User: One phenylalanine, standing on a strand of this target, gives a binder something broad and aromatic to cover. The target is a catechol 2,3-dioxygenase-like lactoylglutathione lyase family enzyme from Actinomycetota, and the starting binder is a 63-residue minibinder.
Target: MTTHLRSLHAVAIPVTDQDAALGFYRDVLGLTVSLDEHLADDFRWVEVALPDTPVRLALVRAEDGFAAGRDTGIRLMTADAAADHATLTTAGVDVGDLLLWDTAPPMFALRDPDGNTLYVMEPPA
Starting binder: MSLPERIALGALAYQISRAKREGLSEEDLARAKRRIQRRIDQLARQIDQPVAVESLRKLLRAV

Backbone model:
């Protein structure tokens, strides 16, 4: 017995201000805005895309039951974690230590403007 | 507006954007637009968000 699940379409990140979030995800992280539509006075739908996957990050306005400032558990893959860590540090991003353990790929945590935590890591060997 | 309603509306905006970008033939684009229009109409019967629904209809017409 199985399901008919096919793929992961998007992961939502709660944000308090979608323009501020785009300042981070598009302008600092370099992600591409794949969808930005104002659908009502108090409703804007925003997605950003990564280059090697159809999965998007939806930047969703935080509300009761979907609060910002969480550890999202999202792991973003990079070709060069040390270079990204240096770049983001220079840009003033709140980054954790670059972890260089012998048994795991290089990785570090970052926080977005709302304090949501994401992880950047190199692919497993 | 509840999170499920926002997701449903966002999913339709995504489908419109994809149809715009896919480089479909005139025939396939017309078929895609009719399918998306039916989905908008179905959602409009299920939720009370007339401004957002009209915004989706305008986006679809512009494709």
């Amino acid at each position: 017995m199985t399901t008919h699940l096919r793929s992961l379409h998007a992961v939502a990140i709660p944000v308090t201000d979608q323009d501020a979030a785009l300042g981070f995800y598009r302008d600092v992280l370099g992600l591409t805005v794949s969808l930005d539509e104002h659908l009502a006075d108090d409703f804007r739908w925003v997605e950003v895309a990564l280059p090697d996957t159809p999965v998007r990050l939806a930047l969703v306005r935080a509300e009761d039951g979907f609060a910002a400032g969480r550890d999202t558990g999202i792991r973003l893959m990079t070709a060069d974690a040390a270079a990204d860590h240096a770049t983001l540090t220079t840009a003033g991003v709140d980054v954790g230590d670059l972890l260089l353990w012998d048994t795991a790929p290089p990785m570090f945590a970052l926080r977005d403007p709302d304090g949501n935590t994401l992880y950047v890591m190199e692919p497993p060997a | 507006m509840s999170l499920p309603e926002r997701i449903a509306l966002g999913a339709l905006a995504y489908q419109i954007s994809r149809a715009k970008r896919e480089g479909l033939s005139e025939e396939d684009l017309a078929r895609a637009k009719r399918r998306i229009q039916r989905r908008i109409d179905q959602l409009a019967r299920q939720i009370d968000q007339p401004v957002a629904v009209e915004s989706l209809r305008k986006l679809l017409r512009a494709v």
Which residue is it, and what surrounds it?

Expert: It is the target's Phe43. Nearby strands supply Leu35, Leu39, Ala40, Trp45 and Val60, while His9, Glu47, Arg61 and Glu63 add polar groups and Phe66 sits in a loop. The binder covers this patch with helix 1 and helix 3. The structures and all the effects on binding discussed here are a prediction model's reasonable guesses, not measured results.

User: Take the starting design as the template. The first mutant carries leucine 9 to arginine, glycine 10 to serine, tyrosine 14 to tryptophan and serine 55 to alanine. In the template, Leu9 covers the target's Phe43, Gly10 brushes Leu35 and Trp45, Tyr14 rests on His9 and Arg56, and Ser55 touches Leu39 and hydrogen-bonds to its backbone. Is this mutant a predicted upgrade for binding?

Expert: No, it's a large predicted downgrade, so the template stays. The model finds no reliable placement for the mutant, so its new contacts can't be read. One plausible factor is arginine 9, which puts a charge where a greasy side chain met an aromatic ring, but four mutations came together and none can be singled out.

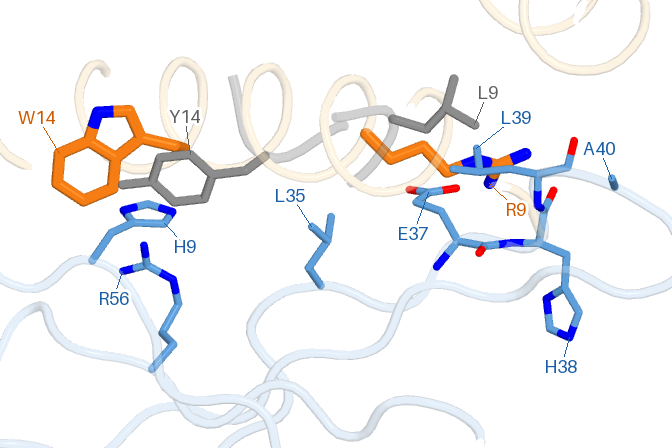
Tyrosine 14 to tryptophan and leucine 9 to arginine, laid onto the earlier design's pose, with the old side chains gray, the new ones orange and target residues including His9, Leu35 and Arg56 blue. In every panel, a dashed line is a polar contact in that particular model; only those that persist from model to model count as bonds in the text.

User: Next, arginine 6 to glutamine with serine 17 to aspartate. Arg6 lies against the target's Phe43, hydrogen-bonds to the backbone of Arg61 and forms a salt bridge with Glu63. Ser17 only grazes Ser34 and Leu35. Is the mutant predicted to be a stronger or weaker binder than the template?

Expert: Stronger, by prediction, and it becomes the new template. Gln6 gives up the salt bridge but keeps Phe43 and the hydrogen bond to Arg61's backbone. Asp17 now rests on Leu35, Leu3's backbone gains a hydrogen bond to Glu63, and Ala13 loses its contact with Leu35. Perhaps a neutral polar side chain is enough at position 6, though the two mutations aren't separated.

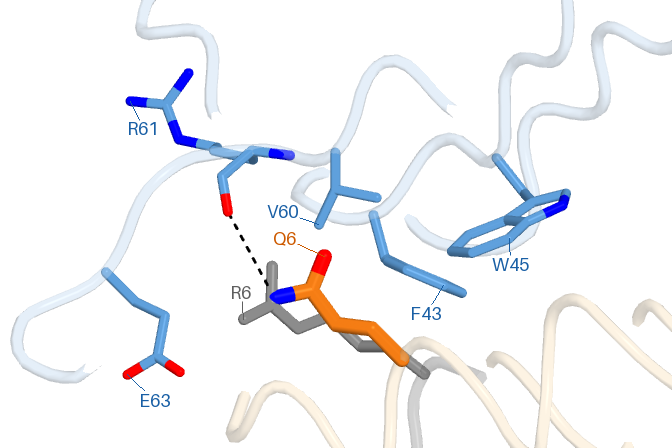
Arginine 6 to glutamine, beside the target's Phe43, Arg61 and Glu63.

User: On that template, a mutant combines leucine 9 to glutamine, glycine 10 to glutamate, tyrosine 14 to arginine and valine 51 to threonine. Leu9 covers the target's Phe43, Gly10 skims Leu35 and Trp45, Tyr14 sits on His9, and Val51 sits on Ala40. True or false: this changes the predicted binding to the target very little?

Expert: False; binding is predicted to deteriorate badly, and the template is kept. No trustworthy pose emerges, so there are no new contacts to compare. All four replacements are more polar or charged than what they replace, which probably suits the greasy parts of this surface poorly.

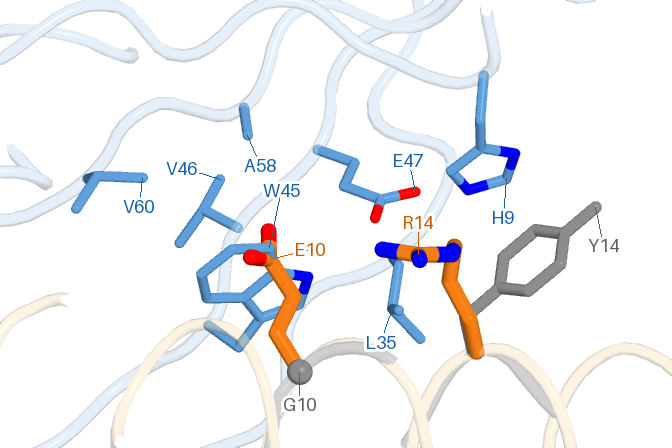
Tyrosine 14 to arginine and glycine 10 to glutamate, laid onto the earlier design's pose, near the target's His9, Leu35, Trp45 and Glu47.

User: Now methionine 1 to leucine, leucine 3 to phenylalanine, isoleucine 7 to threonine and leucine 59 to methionine. Met1 touches the target's Phe43. Leu3 rests on Phe66, and its backbone bonds to Glu63. Ile7 just reaches Trp45, and Leu59 lies along Glu37. Is this mutant predicted to bind weaker than the template, or stronger?

Expert: Weaker, most likely, and by a wide predicted margin; the template holds. The mutant's position on the target is too uncertain to read. Three of the replacements are still greasy, so lost greasiness alone is a poor explanation. The bulkier phenylalanine may fit badly at position 3, but that is a guess.

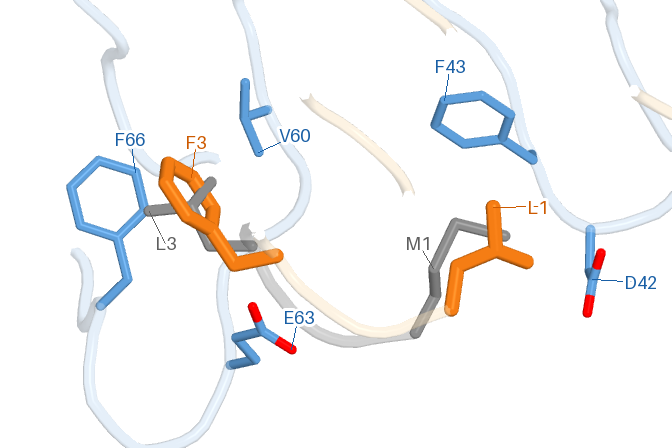
Leucine 3 to phenylalanine and methionine 1 to leucine, with the target's Phe43, Glu63 and Phe66.

User: A smaller set: leucine 3 to tyrosine and glutamine 6 to asparagine. Leu3 has the contacts just described, while Gln6 sits on the target's Phe43 and hydrogen-bonds to Arg61's backbone. Is this a predicted upgrade over the template?

Expert: No, it's a steep downgrade in the predictions, and the template is unchanged. The model can't settle the mutant in place. Asparagine is shorter than glutamine, so it may not reach both of Gln6's partners, but tyrosine 3 could equally be to blame.

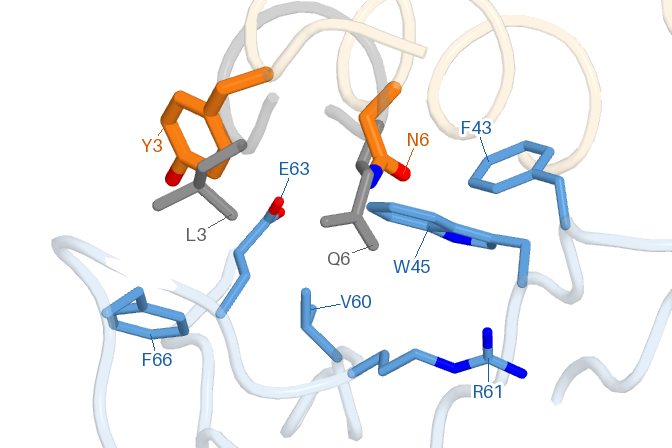
Leucine 3 to tyrosine and glutamine 6 to asparagine, around the target's Phe43, Arg61, Glu63 and Phe66.

User: The same two positions again, now leucine 3 to isoleucine and glutamine 6 to arginine. The old contacts are the same: Leu3 with the target's Phe66 and Glu63, Gln6 with Phe43 and Arg61. Is this mutant predicted to be a stronger or weaker binder than the template?

Expert: Weaker, and much so, as modelled. The template stays. With no dependable pose, nobody can say whether Arg6 regains its salt bridge with Glu63. Isoleucine is as greasy as leucine but shaped differently, so shape may matter at position 3; the pairing leaves that open.

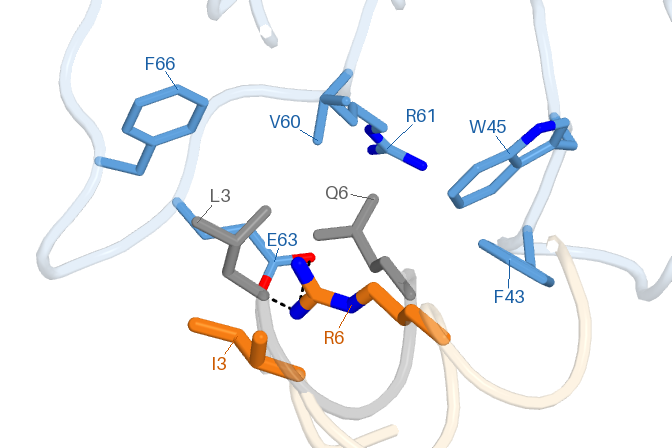
Glutamine 6 to arginine and leucine 3 to isoleucine, near the target's Phe43, Arg61, Glu63 and Phe66.

User: Next, tyrosine 14 to histidine with alanine 52 to valine. Tyr14 rests on the target's His9, and Ala52 on Leu39. True or false: the predicted binding changes very little?

Expert: False; binding is predicted to improve, and this mutant becomes the template. His14 keeps His9 and adds contact and a hydrogen bond with Glu47. Val52 keeps Leu39 and also reaches Phe43. A polar ring beside an acid and a larger greasy side chain between greasy neighbours both make sense, but the two gains can't be divided.

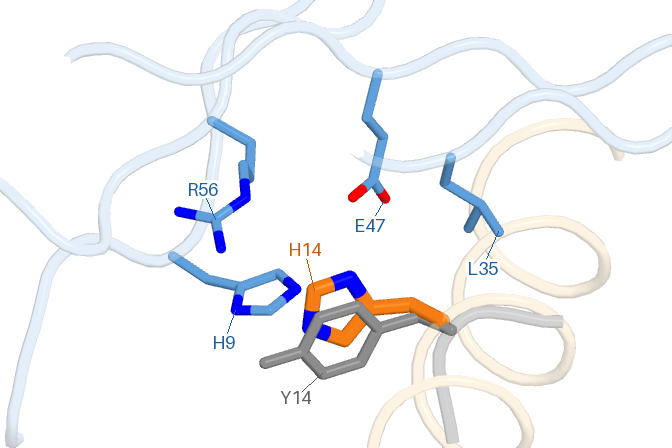
Tyrosine 14 to histidine, beside the target's His9, Leu35 and Glu47.

User: Try glutamine 6 to arginine, histidine 14 to tyrosine, isoleucine 47 to threonine and valine 52 to alanine. Gln6 now touches the target's Phe43 and Val60 and bonds to Arg61's backbone; His14 and Val52 hold the contacts just described, and Ile47 has no steady one. Is the mutant expected to bind weaker than the template, or stronger?

Expert: Weaker, most likely, by a clear but not extreme predicted step, so the template remains. This pose is readable. Arg6 does form the salt bridge with Glu63, yet Leu3's backbone bond to Glu63 disappears, Tyr14 loses Glu47, and Ala52 loses Phe43. The regained charge pair seemingly doesn't make up for those losses.

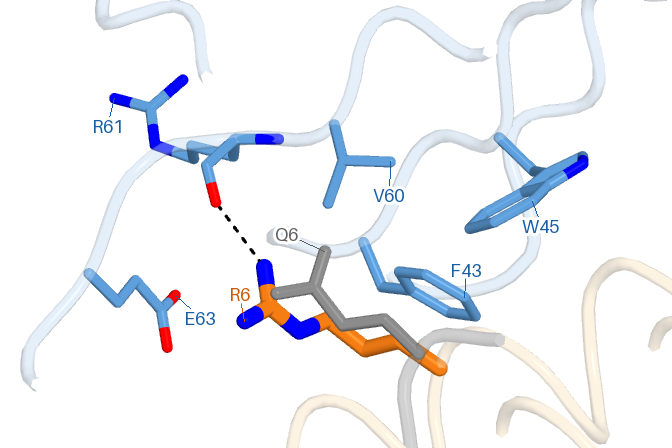
Glutamine 6 to arginine, with the target's Phe43, Val60, Arg61 and Glu63.

User: Then methionine 1 to tyrosine, leucine 3 to valine, arginine 21 to tyrosine and leucine 56 to tryptophan. Met1 lies on the target's Phe43; Leu3 touches Val60 and Phe66, with its backbone bonded to Glu63; Arg21 grazes Ser34; Leu56 rests on Leu39. Is it a predicted upgrade?

Expert: No, it's a severe predicted downgrade, and the template carries on. The mutant has no clear resting place in the model. Three of the new side chains are bulky aromatics, which may crowd the interface, but the contacts can't confirm it.

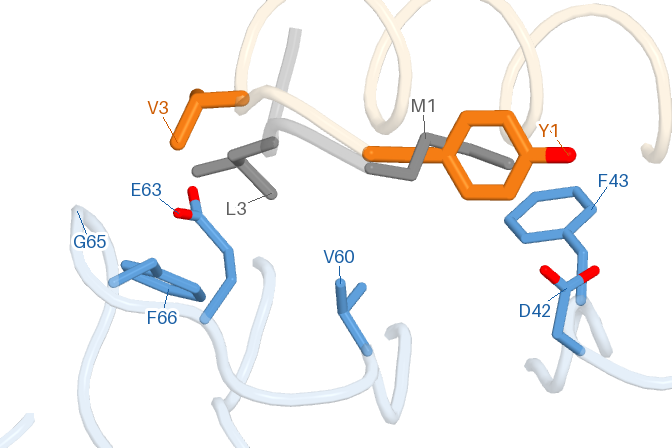
Leucine 3 to valine and methionine 1 to tyrosine, laid onto the earlier design's pose, near the target's Phe43, Val60 and Phe66.

User: What about glutamine 6 to arginine, isoleucine 7 to tyrosine, leucine 9 to lysine and aspartate 17 to isoleucine? Gln6 and Leu9 both touch the target's Phe43, Gln6 also holding Val60 and Arg61's backbone. Ile7 brushes Trp45, and Asp17 sits on Leu35. Is the mutant predicted to be a stronger or weaker binder than the template?

Expert: Weaker, by a large predicted margin, leaving the template as it was. The new contacts are unresolved. Lysine 9 again sets a charge against Phe43 in place of a greasy side chain, a likely contributor among four.

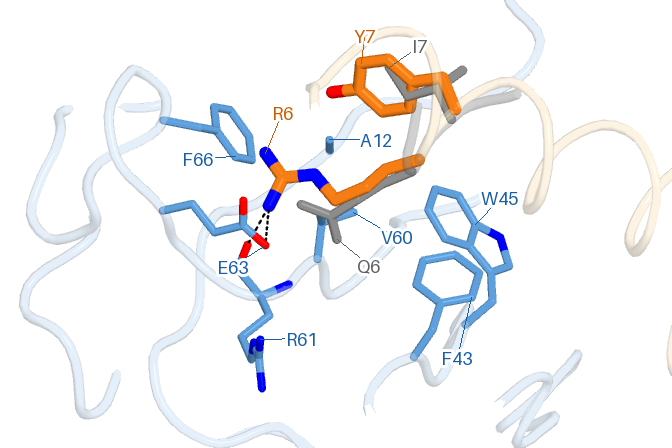
Glutamine 6 to arginine and isoleucine 7 to tyrosine, around the target's Phe43, Trp45, Arg61 and Glu63.

User: Now glutamine 6 to valine, glycine 10 to leucine, histidine 14 to tyrosine and aspartate 17 to leucine. Gln6 and Asp17 are as before, Gly10's backbone hydrogen-bonds to the target's Trp45, and His14 touches His9 and Glu47, bonding to the latter. True or false: the predicted binding changes very little?

Expert: False; binding is predicted to deteriorate sharply, and the template is retained. No pose is firm enough to interpret. Valine can't make glutamine's side-chain hydrogen bond, and tyrosine 14 gave up Glu47 in an earlier mutant, so lost polar contacts are a reasonable suspicion.

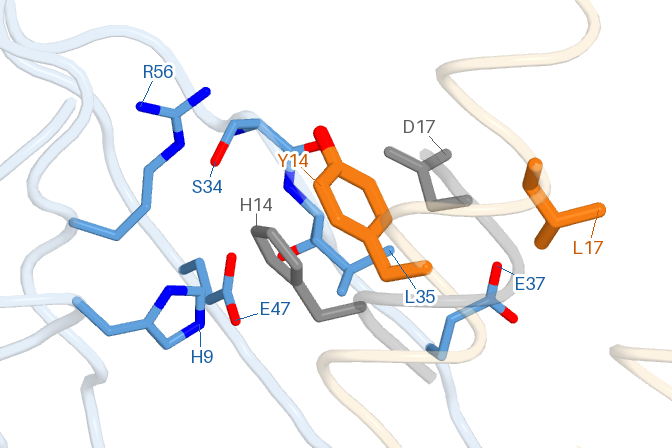
Histidine 14 to tyrosine and aspartate 17 to leucine, laid onto the earlier design's pose, near the target's His9, Leu35 and Glu47.

User: Back to two positions: leucine 3 to arginine and glutamine 6 to asparagine. Leu3 touches the target's Val60 and Phe66 and bonds to Glu63 through its backbone; Gln6 holds Phe43, Val60 and Arg61's backbone. Is this one predicted to bind weaker than the template, or stronger?

Expert: Weaker, most likely, and far weaker by prediction; the template stands. The mutant's placement is again unclear. Arginine could in principle pair with the acidic Glu63, but it costs the greasy side chain that met Val60 and Phe66, and asparagine is short.

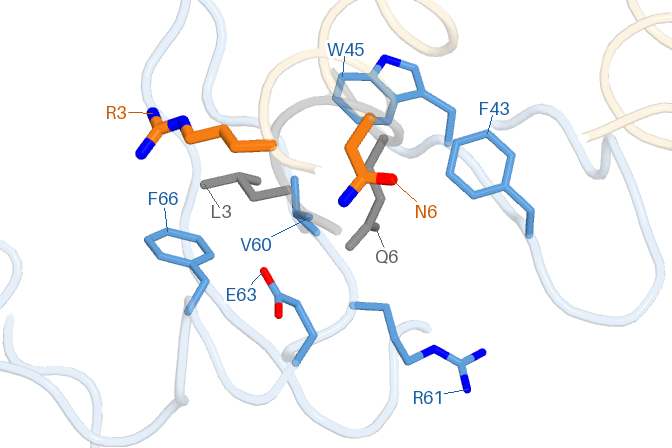
Leucine 3 to arginine and glutamine 6 to asparagine, laid onto the earlier design's pose, with the target's Phe43, Val60, Glu63 and Phe66.

User: Next come serine 2 to threonine, isoleucine 7 to valine, aspartate 17 to phenylalanine and arginine 21 to lysine. Ser2 skims the target's Glu63, Ile7 skims Trp45, Asp17 rests on Leu35, and Arg21 grazes Ser34. Is this a predicted upgrade over the template?

Expert: No, it's a predicted downgrade, of moderate size, and the template stays put. Phe17 still rests on Leu35, Thr2 and Val7 keep their light touches, and Lys21 has no steady contact. Contacts this similar don't explain the drop.

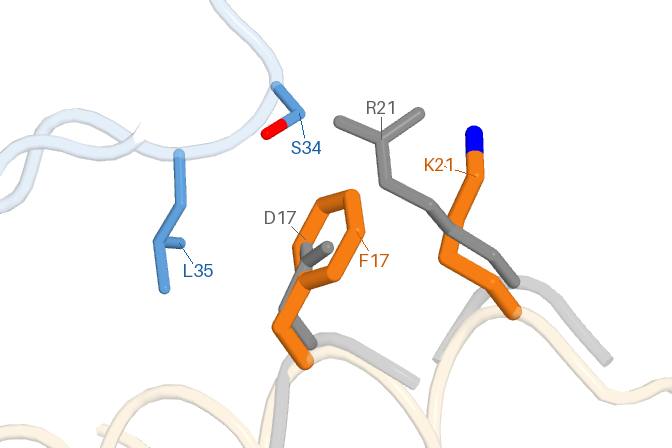
Aspartate 17 to phenylalanine and arginine 21 to lysine, beside the target's Ser34 and Leu35.

User: Lysine 21 appears again, with proline 4 to glutamate, alanine 11 to glycine and isoleucine 47 to valine. Arg21 still only grazes the target's Ser34, and the other three old residues have no steady contact. Is the mutant predicted to be a stronger or weaker binder than the template?

Expert: Stronger, according to the predictions, and it becomes the template. Lys21 now hydrogen-bonds to Ser34's backbone, while positions 4, 11 and 47 remain without steady contacts. That bond may help, but lysine 21 lacked it in the previous mutant, so the lysine alone doesn't guarantee it.

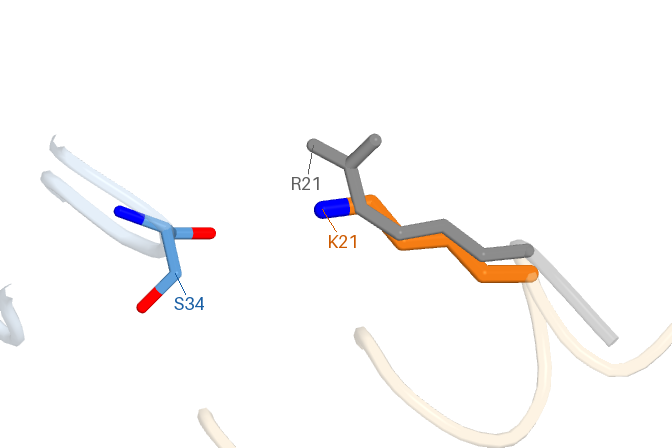
Arginine 21 to lysine, next to the target's Ser34.

User: On this template: leucine 3 to valine, isoleucine 7 to leucine, leucine 56 to glutamine and leucine 59 to histidine. Leu3 rests on the target's Phe66, its backbone bonded to Glu63; Ile7 brushes Trp45; Leu56 covers Leu39; Leu59 lies along Glu37. True or false: the predicted binding changes very little?

Expert: False; binding is predicted to deteriorate heavily, so the template is kept. The model offers no solid pose. Glutamine 56 is a polar replacement facing greasy Leu39, a probable weakness, though not an isolated one.

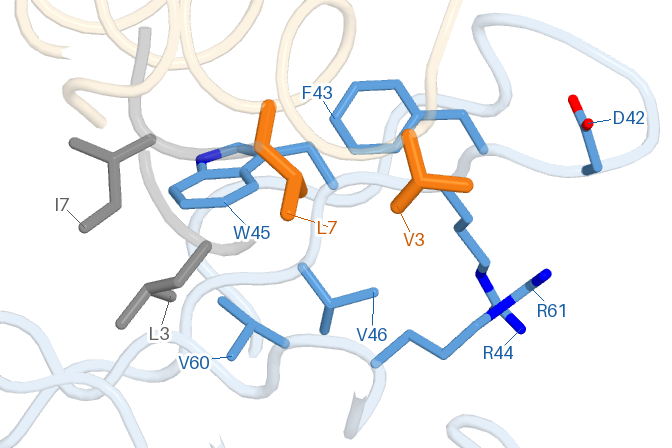
Leucine 3 to valine and isoleucine 7 to leucine, laid onto the earlier design's pose, near the target's Phe43, Trp45 and Val60.

User: Then methionine 1 to lysine, histidine 14 to tryptophan, aspartate 17 to phenylalanine and leucine 56 to phenylalanine. Met1 touches the target's Phe43, His14 holds His9 and Glu47, Asp17 sits on Leu35, and Leu56 on Leu39. Is it expected to bind weaker than the template, or stronger?

Expert: Weaker, most likely, by a large predicted margin, and the template is unchanged. Here the contacts are visible. Lys1 keeps Phe43 and gains a salt bridge with Asp42, and Phe17 and Phe56 keep their partners. But Trp14 trades Glu47 for Leu35, and the hydrogen bonds from Gly10's backbone to Trp45 and from Lys21 to Ser34's backbone vanish. Losing those polar links plausibly outweighs the new charge pair.

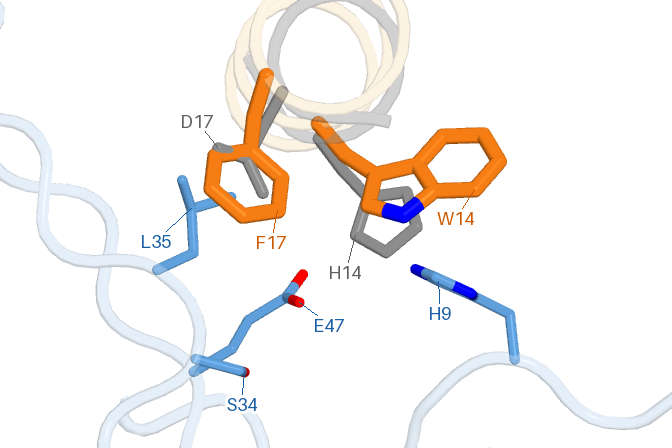
Histidine 14 to tryptophan and aspartate 17 to phenylalanine, with the target's His9, Leu35 and Glu47.

User: And serine 2 to tryptophan with glycine 10 to alanine? Ser2 only skims the target's Glu63, and Gly10's backbone bonds to Trp45. Is this a predicted upgrade?

Expert: No, it's a marked downgrade by prediction, and the template survives. No pose is clear enough to show what changed. Even alanine's small side chain may be too much at position 10, but the large tryptophan 2 is an equally good suspect.

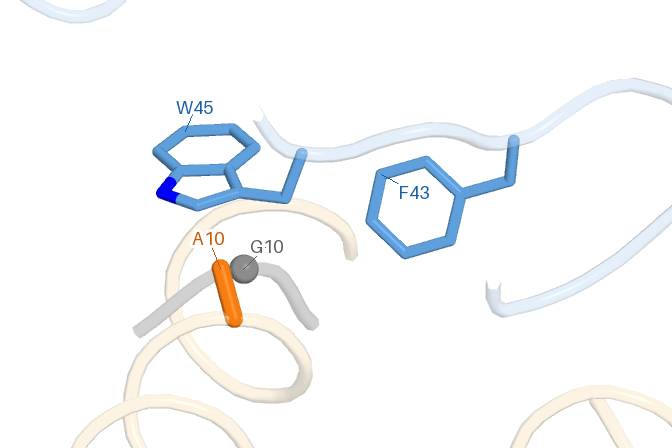
Glycine 10 to alanine, near the target's Phe43 and Trp45.

User: Which design ends up best, and what does this target want from a binder?

Expert: The best is the mutant that brought in glutamate 4, glycine 11, lysine 21 and valine 47, on top of glutamine 6, aspartate 17, histidine 14 and valine 52. It is predicted to bind far better than the starting design.
Final design: MSLEEQIALGGLAHQIDRAKKEGLSEEDLARAKRRIQRRIDQLARQVDQPVVVESLRKLLRAV

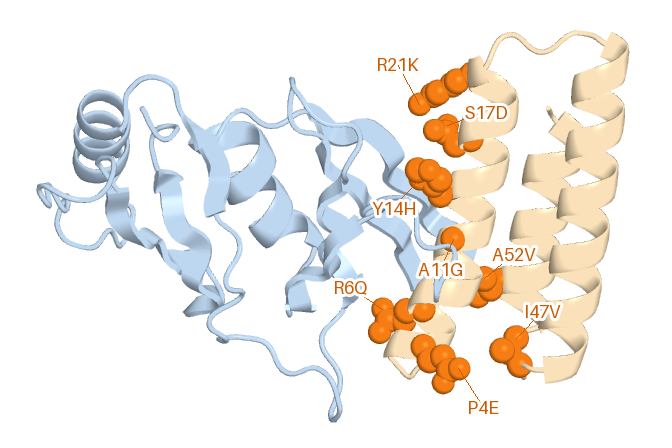
The whole final complex, with the target pale blue, the binder pale orange and the side chains that differ from the start shown as orange spheres.

The predictions favor a greasy core: Met1, Leu9 and Val52 on the target's Phe43, Leu3 on Phe66, Val51 on Ala40, and Val52 and Leu56 on Leu39, with Leu59 along Glu37. Leucine looks hard to replace at 3, 9, 56 and 59, since every substitute tried ranks far lower, though always alongside other mutations.

Around that core they favor selective polarity: glutamine at 6 for Arg61's backbone, histidine at 14 for Glu47, serine at 55 for Leu39's backbone, and lysine at 21 where it can reach Ser34's backbone. Aspartate at 17 outranks the greasy replacements tried there, for reasons the contacts don't show. Glycine at 10 seems best left alone.

What to avoid, on these predictions, is a charged or polar side chain at position 9 against Phe43, larger aromatics at 14, and trust in a new salt bridge by itself: those to Glu63 and Asp42 both appear in mutants that rank lower. Because the mutations were always tested in groups, these are leanings rather than proven rules for single positions.